Target, a bacterial DUF493 domain-containing protein: MYQNKRTKDFYSRFLENLKFSQSWPGPYMFKFILKGNDIQTNRLKLLFLDMNPVFSIKKSSNNRFLSLSIKVTMNSPEEVITIYKQVSKFKGVITL

Starting antibody Fv: VH: EVQLVESGGGLVQPGGSLRLSCAASGFTLSDRTMNWVRQAPGKGLEWVGQIKRKTADSTTHYAESVKGRFTISRDDSKNSLYLQMNSLKTEDTAVYYCARKPLFGARFMDYWGQGTTVTVSS VL: DIVMTQTPLSLSVTPGQPASISCKSSQSVVNSDGNTFLNWVLQKPGQSPQRLIYEVSIRASGVPDRFSGSGSGTDFTLKISRVEAEDVGVYYCMQVLNLYTFGQGTKLEIK

Backbone model:
């Protein structure tokens, strides 16, 4: 499997920022933008169900986009990165 | 390498008690939601209960068939999961598996032990 | 507690023929958002269960399109349009709305 050096550099810098931004374990909020696809929204929610999540949804004014916020307690910044890497494989999901 | 090893099964009379253990290696057990699943002889899988990861408050949940009789606990210092089974019935006869949930993703268990056999018979 | 009931419990099929497995839940497996929390899994001999179908009808990655799921409310069906030798094993429906409950399983065999 070929890997993009730019992608590896992004996650390495992101991990550094996470380590310095807060203590771990600690609360973290994932924010995703989804194109008006309720199926994809529900699939994403299901992936977090074991983490005792608190969900919040806001729709755009024209109902073309959804903002999904997921507040969870994360054990480490590495776990946050793992989740972002897995979500990056979802079509139509933009990470904020 | 992730491993799960169940132990503590055996023969017990109805009304008796038994404690099963699941020793984990290759990961920190308290970082993951853990499940007990059983399979009666010649029957299908039956979910028994779970204990959530520590950062999800280690809350426990049980199937109705065992609620009030079985208790799941964890000992972080031994990296071990336990199933305390009280007031055992012949219907509790099964192979008992401990199984680990992935950190994120589908609601399947990603690693299973080999199982330990519990026989409840007079 | 939500009870999942499968029929038949055993199914013997000639290769190339269709198969159909019914699953009924004792209560609705639909949440307040209208989503149906009904999955199908396959346990091949000597293996742990593997993902097949999510949310009634959504095939997991790598699952051939000869597998399809349908149903609503409390009544669900898994169909295999053309059974192949690699499809042998025990098929479970399971609800994931409130914890987990498996059906009894349906053993699929080749004649």
């Amino acid at each position: 499997m070929y890997q993009n050096k730019r992608t590896k550099d992004f996650y390495s810098r992101f991990l550094e920022n996470l380590k310095f931004s807060q203590s771990w374990p600690g609360p973290y909020m994932f924010k995703f933008i989804l194109k008006g696809n309720d199926i994809q929204t529900n699939r994403l929610k299901l992936l977090f169900l074991d983490m005792n999540p608190v969900f919040s949804i806001k729709k755009s004014s024209n109902n073309r986009f959804l903002s999904l916020s997921i507040k969870v307690t994360m054990n480490s910044p590495e776990e946050v990165i793992t989740i972002y890497k897995q979500v990056s494989k979802f079509k139509g999901v933009i990470t904020l | 390498e992730v491993q799960l090893v169940e132990s503590g099964g055996g023969l017990v009379q109805p009304g008796g008690s038994l404690r099963l253990s699941c020793a984990a290696s290759g990961f920190t057990l308290s970082d993951r939601t853990m499940n007990w699943v059983r399979q009666a002889p010649g029957k299908g899988l039956e979910w028994v209960g779970q204990i959530k990861r520590k950062t999800a408050d280690s809350t426990t949940h049980y199937a109705e068939s065992v609620k009030g009789r079985f208790t799941i606990s964890r000992d972080d210092s031994k990296n071990s999961l336990y199933l305390q089974m009280n007031s055992l019935k012949t219907e509790d006869t099964a192979v008992y598996y401990c199984a680990r949930k992935p950190l994120f993703g589908a609601r399947f268990m990603d690693y299973w032990g080999q199982g330990t056999t519990v026989t409840v018979s007079s | 507690d939500i009870v999942m009931t499968q029929t038949p419990l055993s199914l013997s099929v000639t290769p190339g023929q269709p198969a159909s497995i019914s699953c009924k839940s004792s209560q609705s497996v639909v949440n307040s958002d209208g989503n149906t929390f009904l999955n199908w899994v396959l346990q091949k001999p000597g293996q742990s269960p593997q993902r097949l179908i999510y949310e009634v009808s959504i095939r997991a990655s790598g699952v051939p399109d000869r597998f399809s799921g349908s149903g609503s409310g409390t009544d669900f069906t898994l169909k295999i349009s053309r059974v192949e030798a690699e499809d042998v094993g025990v098929y479970y429906c399971m609800q994931v709305l409130n914890l987990y409950t498996f059906g009894q399983g349906t053993k699929l065999e080749i004649k």

The site comprised a helical stretch of the target from Asn42 to Leu47, a loop from Leu49 to Asn52, strand residues Thr73 and Met74, loop residues Pro25 and Asn75, and a helical face bearing Glu79, Thr82, Ile83 and Gln86. Numbering runs sequentially along each chain and follows no antibody scheme. All structures and binding effects described here were computed, not measured. The starting antibody could not be placed on the target with confidence.

The first design, with arginine in place of heavy-chain Lys101 in CDR-H3 and asparagine in place of light-chain Ile58 in CDR-L2, was predicted to bind worse than the start. One change kept a positive charge and the other made a hydrophobic position polar, but neither antibody had a reliable pose to explain the result. The start remained the incumbent.

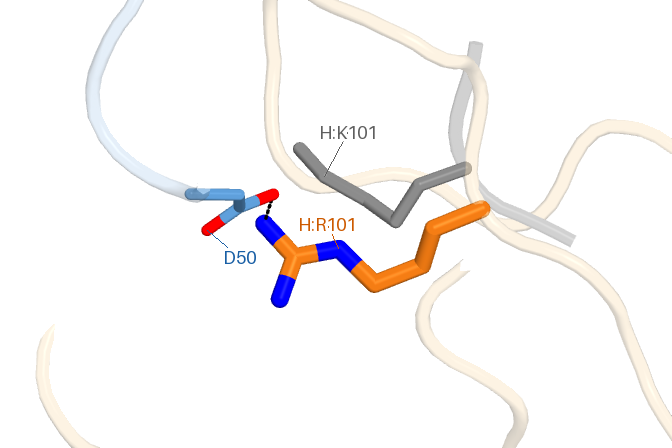
Arginine in place of heavy-chain Lys101 is shown with target Asp50, the old side chain in gray, the new in orange and the target in blue. Here and below, any dashes link polar atoms that lie close in one sampled model; some don't hold up in repeat predictions, and the text doesn't count them.

Leucine in place of heavy-chain Arg53 and phenylalanine in place of heavy-chain Ala56, both in CDR-H2, also worsened predicted binding. The loop lost a charge and gained hydrophobic bulk, but with the pose still uncertain, no contact could be blamed.

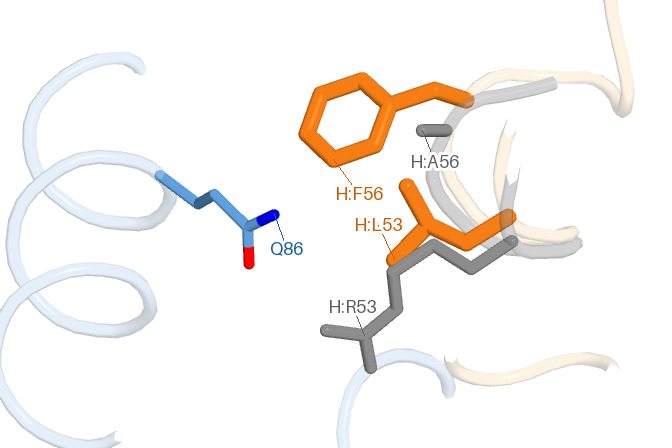
Heavy-chain Leu53 and Phe56 appear with target Gln86, the earlier antibody overlaid on the new pose.

With histidine in place of heavy-chain Lys101 and phenylalanine in place of light-chain Asn35 in CDR-L1, the antibody was predicted to bind better. It now had a credible pose, in which light-chain Phe35 lay against target Lys45, Leu46 and Leu49, while heavy-chain His101 made no consistent contact. An aromatic ring plausibly suited those leucines better than a small amide, though the changes were not tested separately. This design became the incumbent.

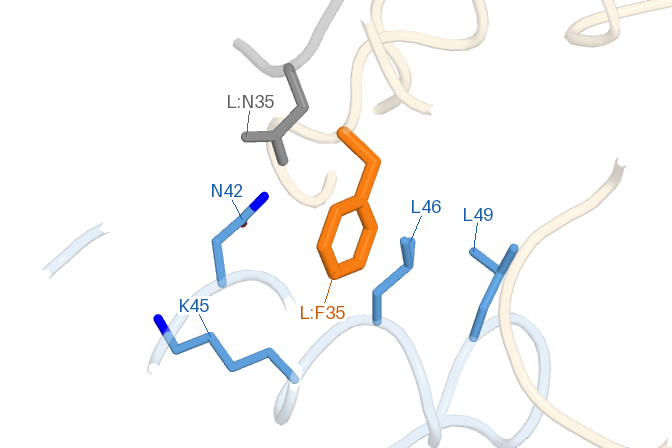
Phenylalanine in place of light-chain Asn35 appears with target Asn42, Lys45, Leu46 and Leu49, the earlier antibody overlaid on the new pose.

A design with asparagine in place of heavy-chain Phe104 and tyrosine in place of heavy-chain Gly105, both in CDR-H3, was predicted to bind far worse. In the incumbent, Phe104 rested against target Met51, Glu79, Thr82 and Ile83, and Gly105 grazed target Leu46, Leu47 and Leu49. The variant had no dependable pose. Asparagine would cover the methionine and isoleucine poorly, which may have contributed.

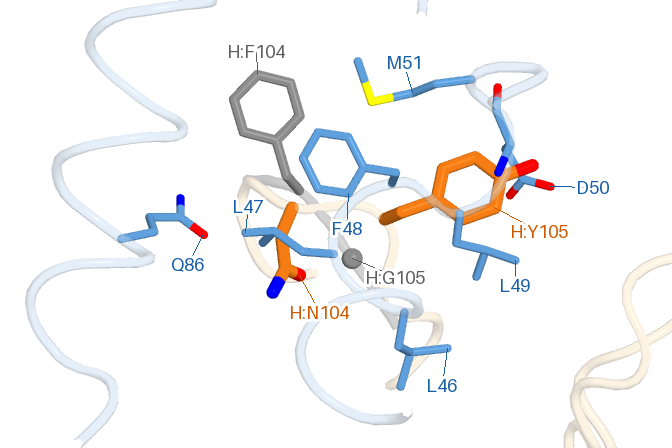
Heavy-chain Asn104 and Tyr105, overlaid on the earlier pose, appear with target Leu46 through Met51 and Gln86.

Predicted binding was also far worse with tyrosine in place of heavy-chain Leu103 and glycine in place of heavy-chain Arg107. Of these CDR-H3 residues, Leu103 had leaned on target Thr82, and Arg107 had lain along target Leu49 while forming a salt bridge with Asp50. Glycine could supply neither that surface nor that charge, a possible reason why the pose became uncertain.

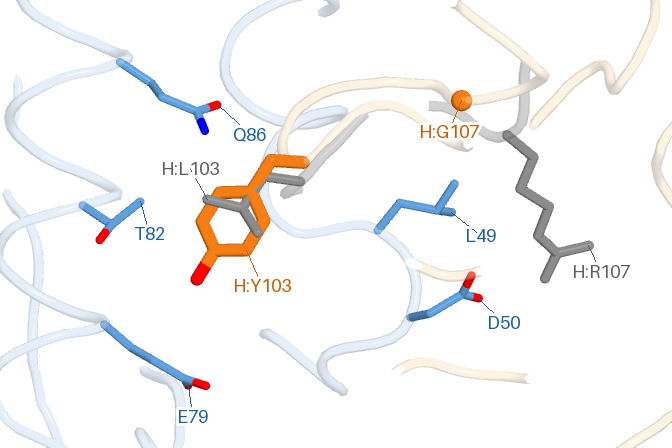
Heavy-chain Tyr103 and Gly107, overlaid on the earlier pose, appear with target Leu49, Asp50, Glu79, Thr82 and Gln86.

Serine in place of heavy-chain Phe104, together with tyrosine in place of heavy-chain Arg107, gave a design predicted to bind worse. It could not be positioned reliably. Serine removed the ring beside target Met51 and Ile83, and tyrosine had no charge to offer target Asp50, so either change could have been responsible.

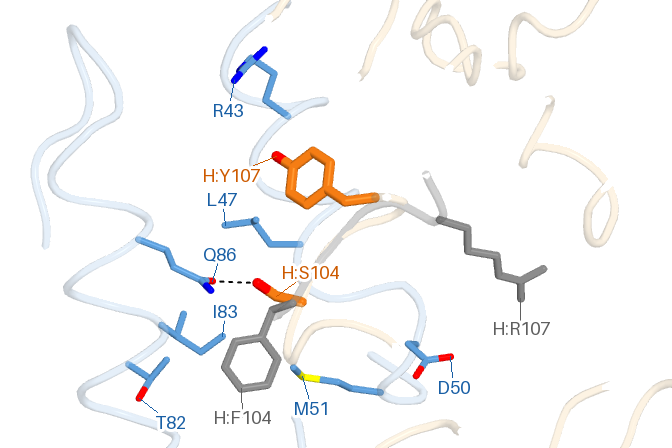
Heavy-chain Ser104 and Tyr107 are shown with target Arg43, Leu47, Asp50, Met51, Thr82, Ile83 and Gln86.

Tyrosines in place of heavy-chain Gly105 and light-chain Asn31, in CDR-L1, left predicted binding about the same. Light-chain Tyr31 reached target Leu46 and Leu49, where asparagine had made no lasting contact, and heavy-chain Tyr105 only brushed target Gln86. Heavy-chain Thr55 gained a hydrogen bond to the backbone of target Thr73 and heavy-chain Ala56 met target Met51, but heavy-chain Phe104 lost target Glu79. The incumbent stayed. Since Tyr105 was tolerated here, the earlier loss with it more likely came from removing Phe104.

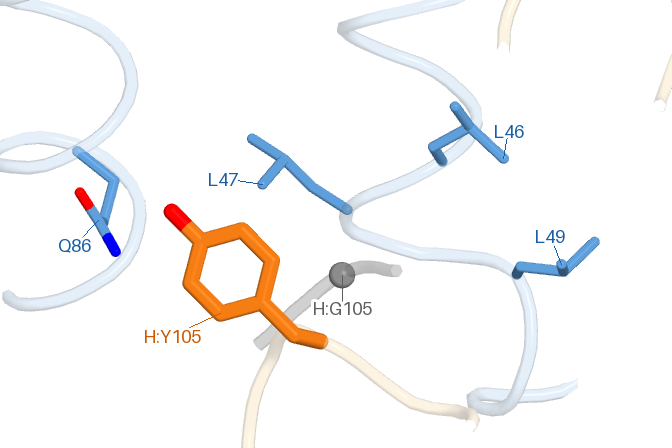
Tyrosine in place of heavy-chain Gly105 is shown with target Leu46, Leu47, Leu49 and Gln86.

The next design put phenylalanine in place of heavy-chain Leu103 and arginine in place of light-chain Asn31, and was predicted to bind worse. The leucine had touched target Thr82, whereas the asparagine had no regular partner. A rigid ring may have fitted poorly against the helix, but the new pose was too uncertain to tell.

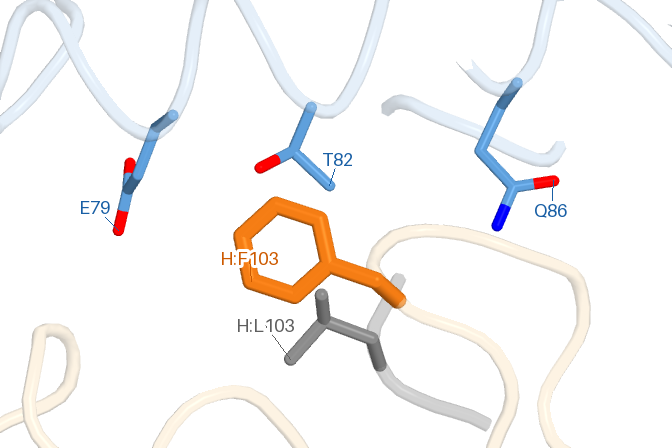
Phenylalanine in place of heavy-chain Leu103 appears with target Glu79, Thr82 and Gln86.

Isoleucine in place of heavy-chain Ala106 in CDR-H3 and tyrosine in place of light-chain Phe37 in CDR-L1 made predicted binding far worse. Ala106 had skimmed target Leu46 and Leu49, and Phe37 had pressed on that same Leu49. No trustworthy pose remained. The branched side chain may have crowded these leucines, or the added hydroxyl may have been unwelcome beside them.

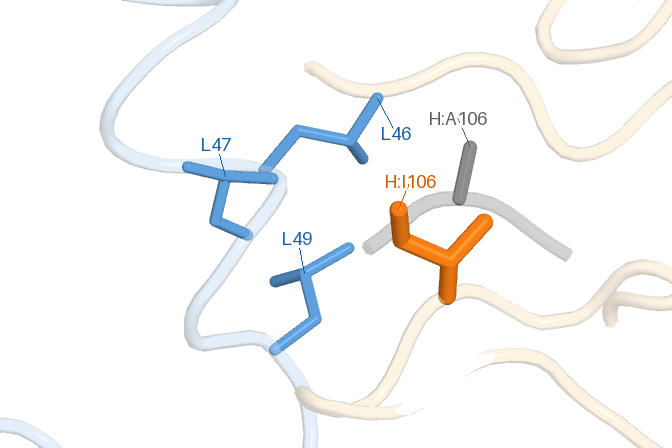
Isoleucine in place of heavy-chain Ala106 appears with target Leu46, Leu47 and Leu49.

A design with valine in place of heavy-chain Leu29 in CDR-H1 and phenylalanine in place of heavy-chain Met109 in CDR-H3 was predicted to bind far better. Neither position held a contact with the target, before or after. Elsewhere, light-chain Asp33 gained packing and a backbone hydrogen bond with target Asn42, and light-chain Phe35 reached target Arg43. Altered packing within the antibody may have repositioned its loops, but the contacts did not directly explain so large a gain. Both changes were carried forward.

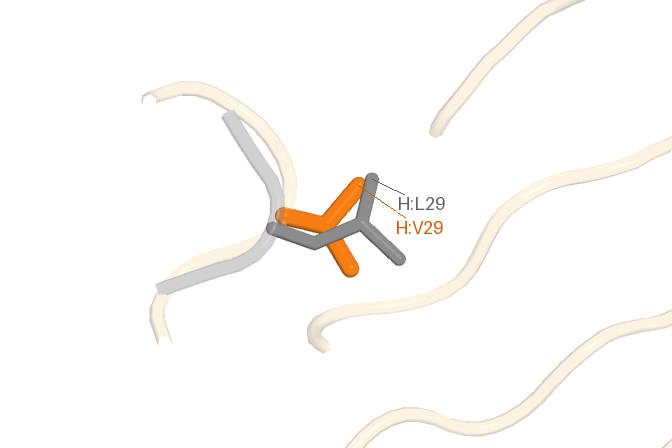
Valine in place of heavy-chain Leu29 is shown with the earlier antibody overlaid on the new pose and no target residue near enough to draw.

Against this incumbent, lysine in place of heavy-chain Arg107 with glutamine in place of light-chain Phe35 was predicted to bind far worse. Lysine still touched target Leu49 but lost the salt bridge to Asp50, although heavy-chain His101 gained a hydrogen bond to that aspartate. Glutamine kept target Leu46 and bonded to the Asn42 backbone, but gave up the ring's packing against Asn42 and Arg43. The new hydrogen bonds apparently could not replace what arginine and phenylalanine had provided.

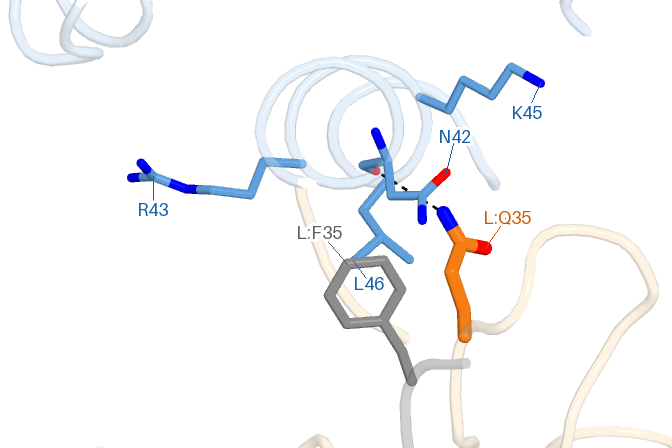
Glutamine in place of light-chain Phe35 is shown with target Asn42, Arg43, Lys45 and Leu46.

With threonine in place of heavy-chain Ala56 and leucine in place of light-chain Phe37, predicted binding was worse. Threonine lost alanine's contact with target Met51, and leucine scarcely reached target Leu49. The pose shifted, bringing new packing against target Lys45, Leu46 and Met74, but separating heavy-chain Asp31 from target Asn75 and breaking the salt bridge between heavy-chain Lys52 and target Asp50. The losses seemed to outweigh the gains.

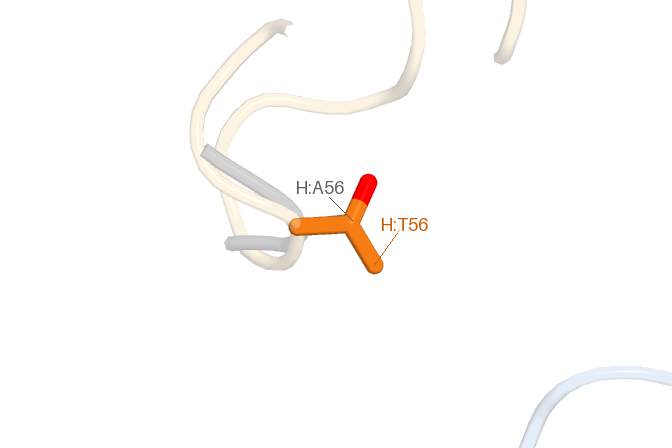
Threonine in place of heavy-chain Ala56 appears with the earlier antibody overlaid on the new pose and no target residue in drawing range.

Alanine in place of heavy-chain His101 and leucine in place of heavy-chain Arg107 produced a design predicted to bind far worse. Alanine, like histidine, only grazed target Asp50. Leucine lost arginine's hold on target Leu49 and Asp50 and merely brushed Leu46. Heavy-chain Thr33 and Arg53 took up the aspartate, but Arg53 gave up its salt bridge with target Glu79, and hydrogen bonds to target Asn75 disappeared. The rearranged network appeared to be a poor substitute.

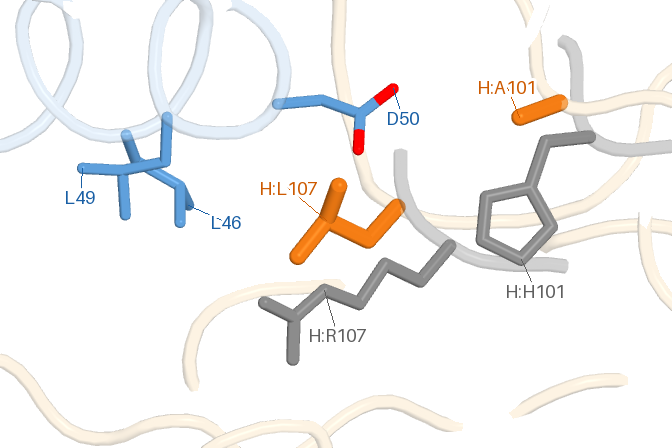
Heavy-chain Leu107 and Ala101 are shown with target Leu46, Leu49 and Asp50.

Histidine in place of light-chain Phe35 and threonine in place of light-chain Phe37 likewise made predicted binding far worse. Histidine kept target Asn42 and Leu46 and added a hydrogen bond to the Asn42 backbone, but lost Arg43. Threonine no longer reached target Leu49, and light-chain Asp33 lost its packing against target Asn42. Smaller, more polar side chains probably covered this leucine-rich surface less well.

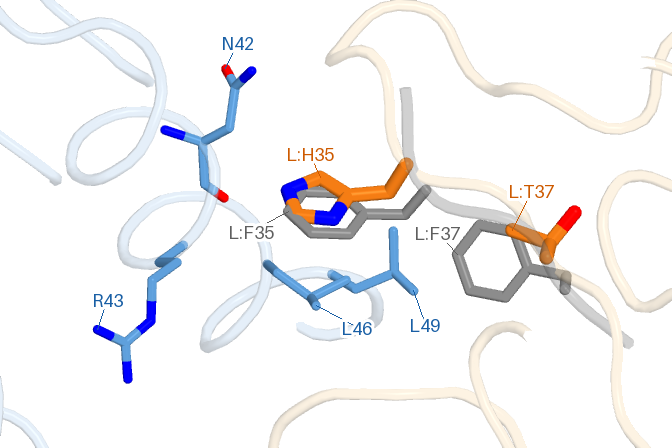
Light-chain His35 and Thr37 appear with target Asn42, Arg43, Leu46 and Leu49.

A design carrying histidine in place of heavy-chain Asp31 in CDR-H1 and arginine in place of heavy-chain Leu103 was predicted to bind better. Asp31 had hydrogen-bonded to target Asn75 but sat near the like charge of target Glu79. Histidine stayed against Asn75 without that repulsion, though both it and heavy-chain Thr55 now lacked hydrogen bonds to the asparagine. Arginine lightly touched target Glu79 and Thr82, where leucine had grazed only Glu79. Both changes made the surface facing the glutamate less negative, a plausible source of the gain, and this design became the incumbent.

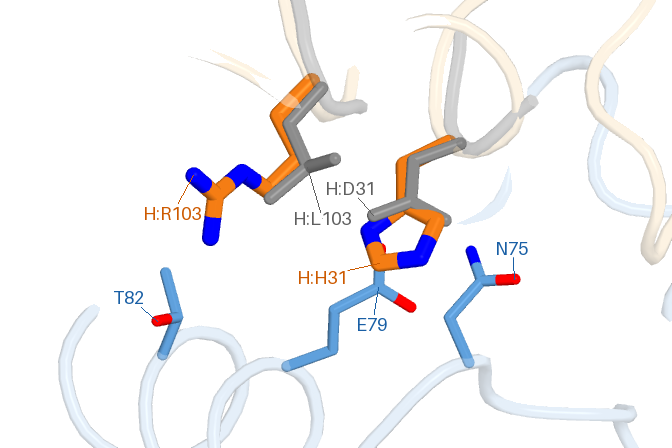
Heavy-chain His31 and Arg103 are shown with target Asn75, Glu79 and Thr82.

Glycines in place of heavy-chain Asp57 in CDR-H2 and heavy-chain Phe108 in CDR-H3 gave far worse predicted binding. Asp57 had only skimmed target Asn52, and neither Phe108 nor the glycines made stable contact. Nevertheless, heavy-chain Lys52 and Ala56 lost their packing against target Asp50 and Met51, respectively, and heavy-chain Arg53 traded its salt bridge with target Glu79 for a hydrogen bond to the Asp50 backbone. Heavy-chain Arg103 settled against that glutamate. The glycines may have loosened the loops or removed internal support.

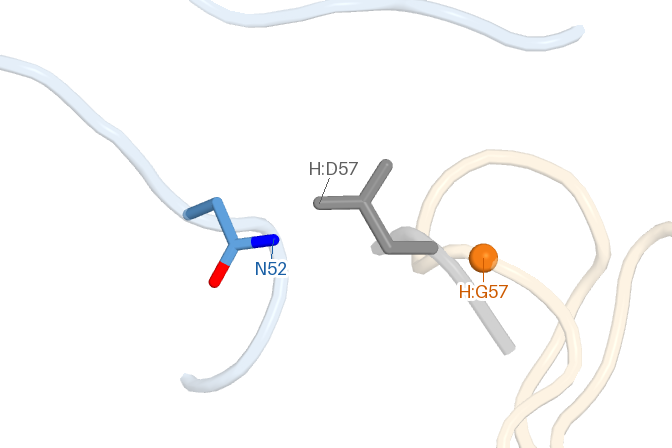
Glycine in place of heavy-chain Asp57 appears with target Asn52.

The best design overall carried heavy-chain Val29, His31, His101, Arg103 and Phe109 with light-chain Phe35. It had a confidently modelled interface and was predicted to bind far better than the start.

Its sequence: VH: EVQLVESGGGLVQPGGSLRLSCAASGFTVSHRTMNWVRQAPGKGLEWVGQIKRKTADSTTHYAESVKGRFTISRDDSKNSLYLQMNSLKTEDTAVYYCARHPRFGARFFDYWGQGTTVTVSS VL: DIVMTQTPLSLSVTPGQPASISCKSSQSVVNSDGFTFLNWVLQKPGQSPQRLIYEVSIRASGVPDRFSGSGSGTDFTLKISRVEAEDVGVYYCMQVLNLYTFGQGTKLEIK

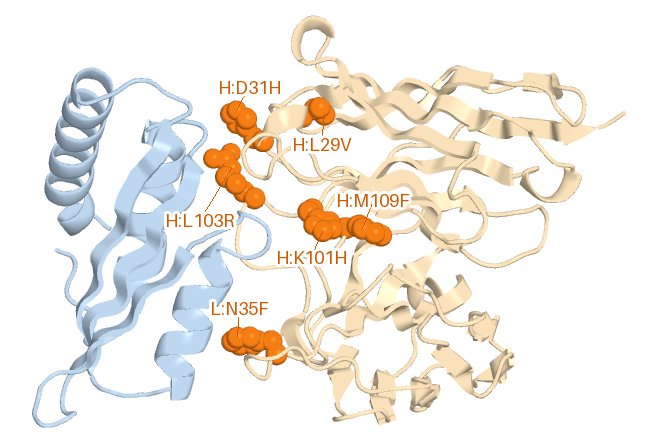
The whole final complex shows the target in pale blue and the antibody in pale orange, with side chains that differ from the start as orange spheres.

The predictions favored aromatic cover for the target's hydrophobic patches: light-chain Phe35 against target Asn42, Arg43 and Leu46, light-chain Phe37 on target Leu49, and heavy-chain Phe104 against target Met51, Glu79, Thr82 and Ile83. They also favored complementary charge. Heavy-chain Arg107 and Lys52 paired with target Asp50, and heavy-chain Arg53 with target Glu79, while light-chain Asp33 and Glu55 met target Lys45 and Arg43, respectively. Heavy-chain His31 and Thr55 covered target Asn75, and the small heavy-chain Ala56 fitted against target Met51. Behind the interface, heavy-chain Val29 and Phe109 were favored as a pair.

The predictions argued against smaller or more polar replacements for the contacting phenylalanines, and against replacing heavy-chain Arg107, even with lysine. They also suggested avoiding an acidic residue near target Glu79, extra bulk at heavy-chain positions 56 and 106, and glycine at heavy-chain positions 57 and 108. Because every design combined changes, each single-position preference remained an inference.